User: What surface does this nanobody cover on its target, an HTH luxR-type domain-containing protein from Cyanobacteriota?

Target: MANDRLTAVTPAERQVLAALRRGLSNKAIAAELVLSPRTVECHISHLLAKSSCRSRTQLLLWALTER

Starting nanobody: QVQLVESGGALVQPGGSLRLSCAASGFTSGLYADSWYRQAPGKEREWVAAIVRIGGITSYEDSVKGRFTISRDDARNTVYLQMNSLKPEDTAVYYCARDTLRGRSFPSYWGQGTQVTVSS

The two are predicted to dock like this:
Amino acid sequence: MANDRLTAVTPAERQVLAALRRGLSNKAIAAELVLSPRTVECHISHLLAKSSCRSRTQLLLWALTER
Amino acid sequence: QVQLVESGGALVQPGGSLRLSCAASGFTSGLYADSWYRQAPGKEREWVAAIVRIGGITSYEDSVKGRFTISRDDARNTVYLQMNSLKPEDTAVYYCARDTLRGRSFPSYWGQGTQVTVSS
Repeated sequence: MANDRLTAVTPAERQVLAALRRGLSNKAIAAELVLSPRTVECHISHLLAKSSCRSRTQLLLWALTER
Repeated sequence: QVQLVESGGALVQPGGSLRLSCAASGFTSGLYADSWYRQAPGKEREWVAAIVRIGGITSYEDSVKGRFTISRDDARNTVYLQMNSLKPEDTAVYYCARDTLRGRSFPSYWGQGTQVTVSS
């Protein structure tokens, strides 16, 4: 079964999360997913809230442990 | 107990290079990530770069990518920030941070900061 945190994550947020696991910057994520940098910032903000992470570094750790 | 100590901050000319060090002590083994942050006068503290201990994944803020390199020396329990092609806008106090995984939480630890000044 899917993790509760991952179940709440939208498909768009999953794409951003996958890119975060690879260490991509916001600009690189935006280019790869054909999104604006502001949209990527919004997705990261939502991911921070859903994961209870307080920083990009914590989100990176979370992404590597959750999938 | 646990401690992070930054060093290497200095005054340098634009275009110059500098290597910051962050020595970690008192930490137990486990999954963690080390980061550099910076805070310029009158601005919010901003994330600069991170490196995850296991796997070696690195990540950089857009304005420093290609100029700064974060790395680790496991034997010395030290994380580095190599800063090349420095610009006046890189002037800030640089902080080292460690985020550890403990259960479902990510306790954070911070150093005291080291001043980097880029000016002619």

Advisor: It covers a mostly helical surface, centered on target residues R56 to T65 and G23 to K27. Binder S35, W47, A50 and D99 gather around target T57, while binder D99, F106 and S108 hydrogen-bond to target Q58. Numbering is sequential along each chain, with no antibody scheme. All the structures and binding effects here come from computation rather than measurement.

User: Call the best design so far the baseline. Which direction does binding move with V52→W/I57→Q/S59→I?

Advisor: Sharply downward, in the prediction. In the baseline, binder V52 rests against target L60 and L64, and binder S59 hydrogen-bonds to the backbone of target G23. The candidate has no reliable pose. Tryptophan may crowd the leucines, and isoleucine lacks serine's hydroxyl, but no single mutation can be blamed.

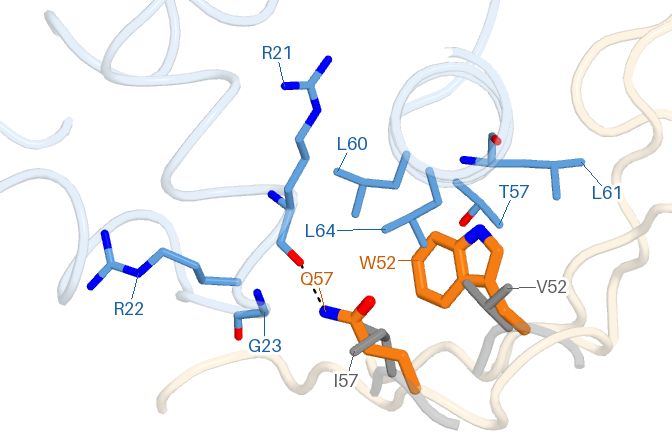
V52→W and I57→Q near target R21 to G23, L60 and L64, with old side chains gray, new ones orange and target residues blue. Only one of the repeated predictions is pictured each time, with dashes for its possible hydrogen bonds; the description keeps to bonds found in a majority of the models.

User: Would T58→I disrupt binding to the target?

Advisor: No, predicted binding looks undisturbed. Either side chain only grazes target G23, so there seems little to gain or lose. The baseline keeps threonine.

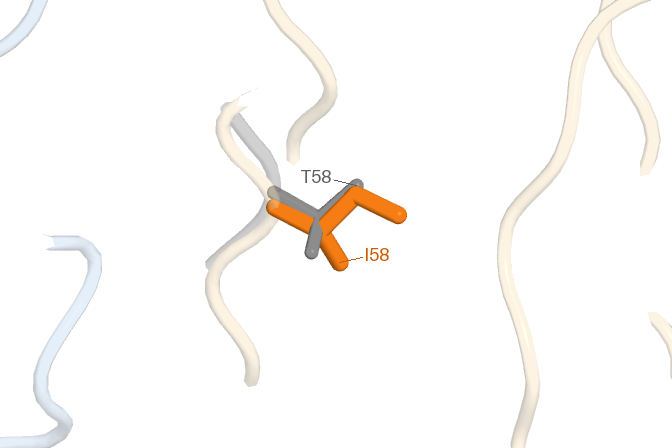
T58→I, with no target residue close enough to draw.

User: Does L31→F/D99→Q/F106→L make this a weaker binder?

Advisor: Yes, it is predicted to be far weaker. In the baseline, binder L31 lies against target L61 and T65, D99 hydrogen-bonds to target Q58, and F106 nestles among target C53, Q58, L61 and W62. The candidate cannot be placed confidently, perhaps because polar and hydrophobic contacts are disturbed together.

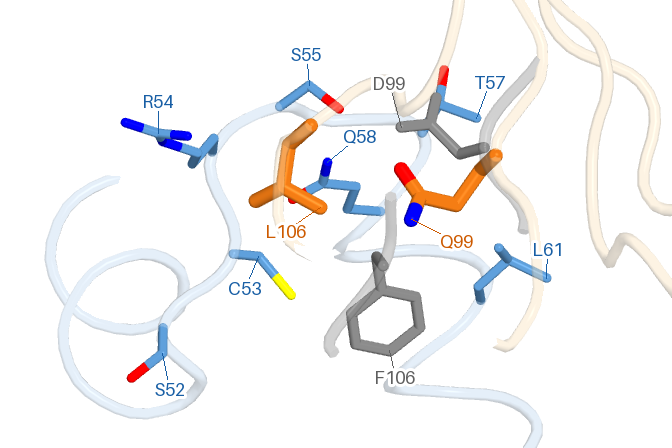
F106→L and D99→Q laid onto the baseline pose, near target C53, T57, Q58 and L61.

User: How does the I57→V candidate fare compared with the baseline?

Advisor: It fares better in the prediction and becomes the baseline. Isoleucine brushes target R21, R22 and G23; valine does too, and also brushes target L60. Being one carbon smaller, it may settle more easily between these two stretches of the target.

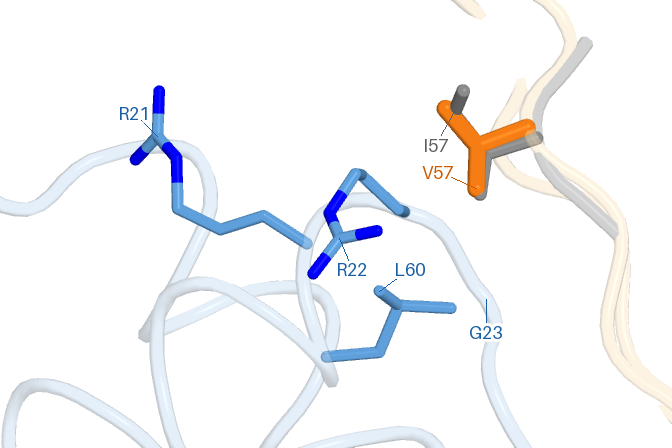
I57→V beside target R21, R22, G23 and L60.

User: Is R104→G an improvement over the baseline?

Advisor: No, it's a predicted step backward. Neither residue keeps steady contact with the target, and binder Y37 even gains a hydrogen bond to target S55, so the contacts don't explain the drop. Glycine might make CDR3 too flexible.

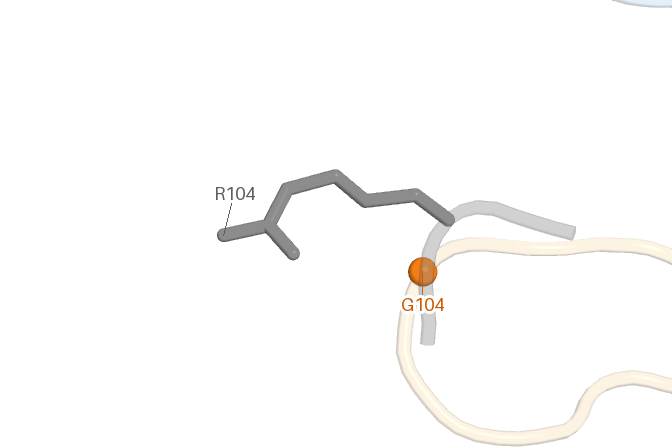
R104→G, with no target residue within drawing range.

User: Does A33→W improve recognition of the target?

Advisor: No, modelled recognition worsens greatly. The small A33 in the binder's CDR1 sits against target L61, and with tryptophan no dependable pose emerges. There is probably no room for a large ring.

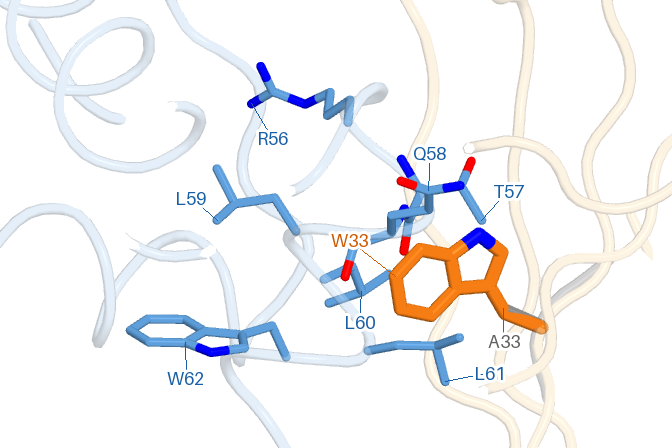
A33→W laid onto the baseline pose, beside target R56 to W62.

User: Which way does binding move with S108→H?

Advisor: Downward, as computed. Serine at this CDR3 position hydrogen-bonds to target R54 and Q58, whereas histidine only skims Q58. Binder F106 also loses a backbone hydrogen bond to target R54. The ring apparently cannot reproduce the small hydroxyl's geometry.

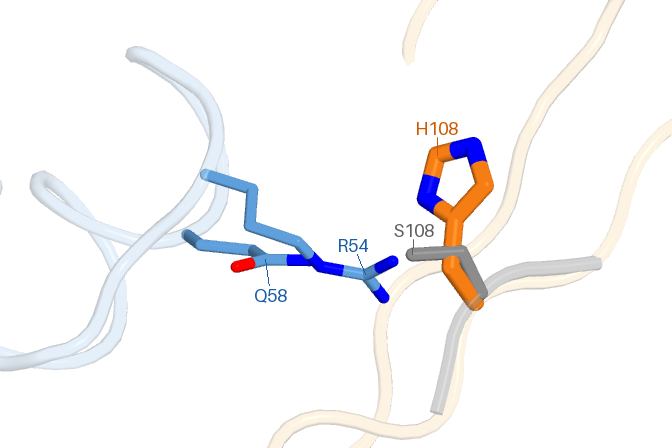
S108→H beside target R54 and Q58.

User: Would S108→D disrupt binding?

Advisor: Yes, on this baseline predicted binding is severely disrupted. The serine that bonds to target R54 and Q58 is gone, and no trustworthy pose remains. Aspartate could in principle pair with the arginine, so the contacts leave the size of this loss unexplained.

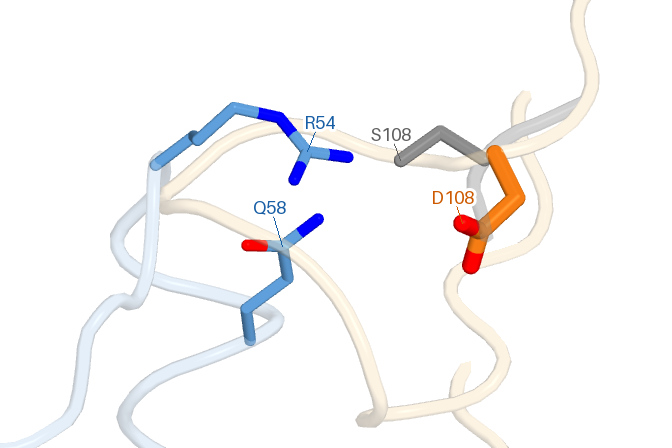
S108→D laid onto the baseline pose, near target R54 and Q58.

User: Does D99→T weaken the binder?

Advisor: Yes, it is expected to bind far more weakly. Binder D99, in CDR3, presses against target T57 and Q58 and hydrogen-bonds to the latter. With threonine the pose becomes uncertain, which suggests that a shorter, neutral side chain cannot stand in for the carboxylate.

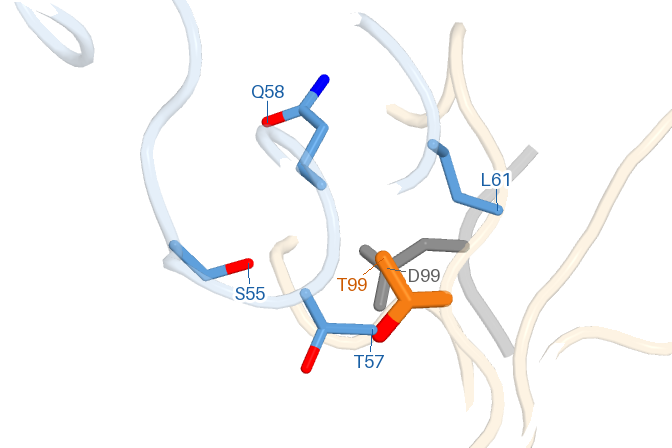
D99→T near target S55, T57, Q58 and L61.

User: How does L31→V/R53→N/T58→I fare against the baseline?

Advisor: It is predicted to fare better, and all three mutations carry forward. Binder L31 lies against target L61, while V31 only brushes L61 and T65. Binder position 53 has no stable contact either way, and 58 still grazes target G23. Elsewhere, binder V57 now sits firmly against target L60, and binder F106 loses its backbone bond to target R54. The loops may seat better overall, but no one mutation earns the credit.

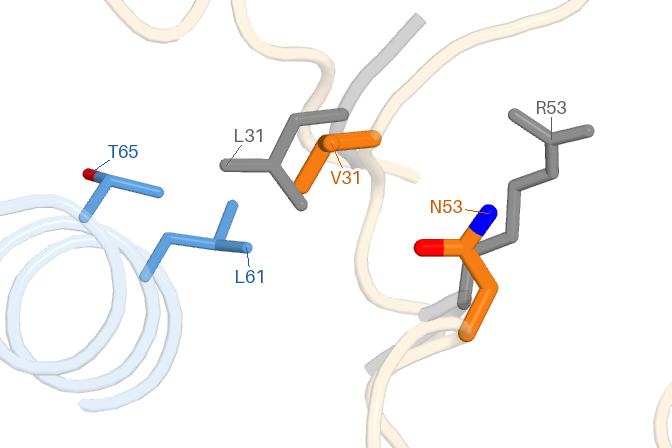
L31→V and R53→N, with target L61 and T65.

User: Is the P107→Y candidate an improvement?

Advisor: Yes, a predicted improvement, and it becomes the baseline. Neither residue steadily touches the target, and neighboring binder F106 loses its backbone hydrogen bond to target Q58, so the contacts don't account for the gain. Replacing proline may let CDR3 take a more suitable shape.

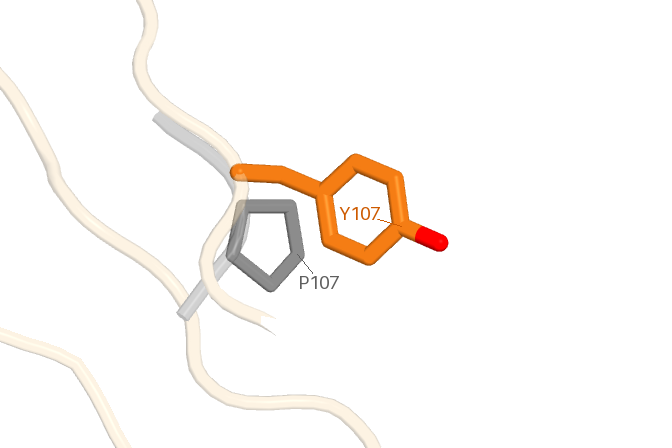
P107→Y, with no target residue near enough to show.

User: Does V57→I confer improved recognition?

Advisor: No, computed recognition worsens, so valine stays. Both side chains lie against target L60 and L64, so the contact partners don't distinguish them. Valine has now come out ahead in both directions, which suggests its smaller size fits better.

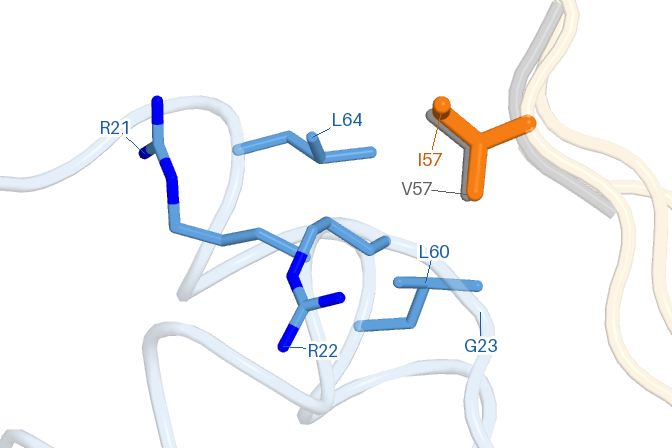
V57→I near target R21 to G23, L60 and L64.

User: Which direction does binding move with S108→D on the current baseline?

Advisor: Predicted binding stays about flat, and serine is kept. Aspartate trades the hydrogen bond to target Q58 for a salt bridge with target R54, and binder F106 regains its backbone bond to R54. These changes may offset each other. The same mutation is very damaging without L31→V/R53→N/T58→I and P107→Y, so its effect depends on the rest of the binder.

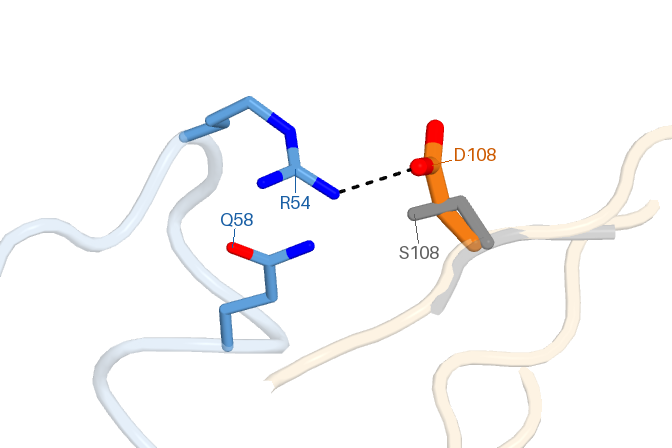
S108→D beside target R54 and Q58.

User: Would A33→H disrupt binding?

Advisor: Yes, badly, according to the prediction. Alanine's fit against target L61 gives way to a complex with no convincing pose. Histidine is smaller and more polar than tryptophan, yet both fail, pointing to bulk as the likely problem.

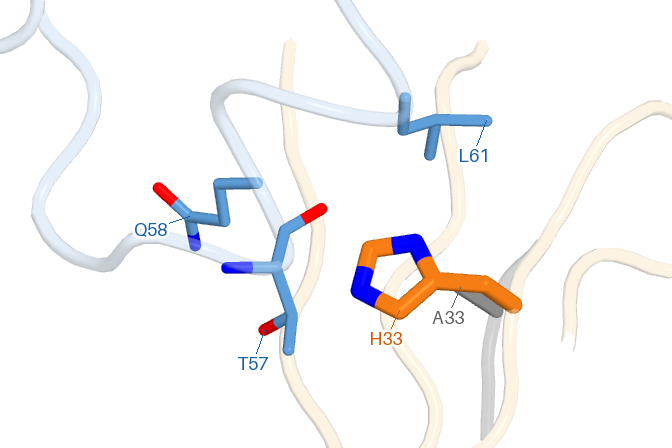
A33→H near target T57, Q58 and L61.

User: Does S105→R make this a weaker binder?

Advisor: No, modelled binding is essentially unchanged, and the baseline stands. Neither residue at this CDR3 position holds a lasting target contact, so the added charge seems to find no partner.

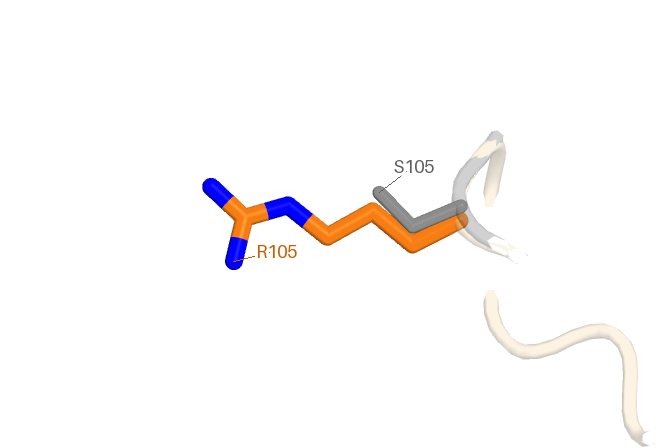
S105→R, with no target residue close enough to appear.

User: How does Y32→V/D99→T/S108→T fare?

Advisor: It fares far worse in the prediction. In the baseline, binder Y32 only skims target L61, but D99 and S108 both hydrogen-bond to target Q58. The candidate has no reliable placement. D99→T is very harmful alone on an earlier baseline and may be enough here, though the other mutations could contribute.

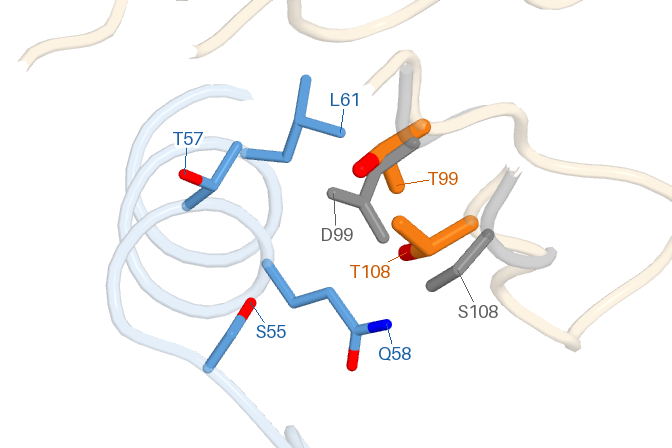
D99→T and S108→T laid onto the baseline pose, near target S55, T57, Q58 and L61.

User: Which design comes out best overall?

Advisor: The one carrying L31→V/R53→N/I57→V/T58→I/P107→Y. It is predicted to bind far better than the start, with moderate confidence in its interface.

Final nanobody: QVQLVESGGALVQPGGSLRLSCAASGFTSGVYADSWYRQAPGKEREWVAAIVNIGGVISYEDSVKGRFTISRDDARNTVYLQMNSLKPEDTAVYYCARDTLRGRSFYSYWGQGTQVTVSS

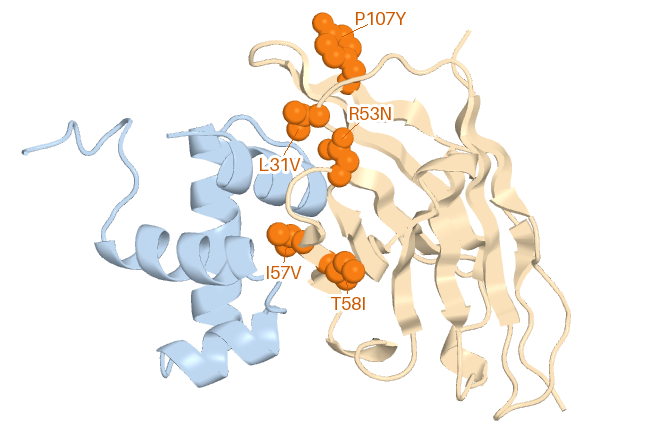
The whole final complex, with the target pale blue, the binder pale orange and side chains that differ from the start as orange spheres.

User: What does this target want from a binder?

Advisor: The predictions favor a polar center flanked by hydrophobic contacts. Binder S35 and W47 hydrogen-bond to target T57, with the small binder A50 alongside, and binder D99 and S108 bond to target Q58. Aspartate is favored at 99 and serine is the dependable choice at 108. To one side, binder S59 bonds to target G23, and binder D62 to target S25 and K27, though neither is mutated alone.

The hydrophobic surface appears to suit compact side chains: binder A33 against target L61, and binder V52 and V57 against target L60 and L64. The binder's aromatic F106 covers target C53, L61 and W62, and its L101 meets target T65. The predictions also favor binder Y107 and the V31/N53/I58 combination, despite little direct contact.

In the binder, they argue against bulky rings at 33, isoleucine at 57, threonine at 99, glycine at 104 and histidine at 108. Aspartate at 108 is at best neutral, and very costly in the other setting tried.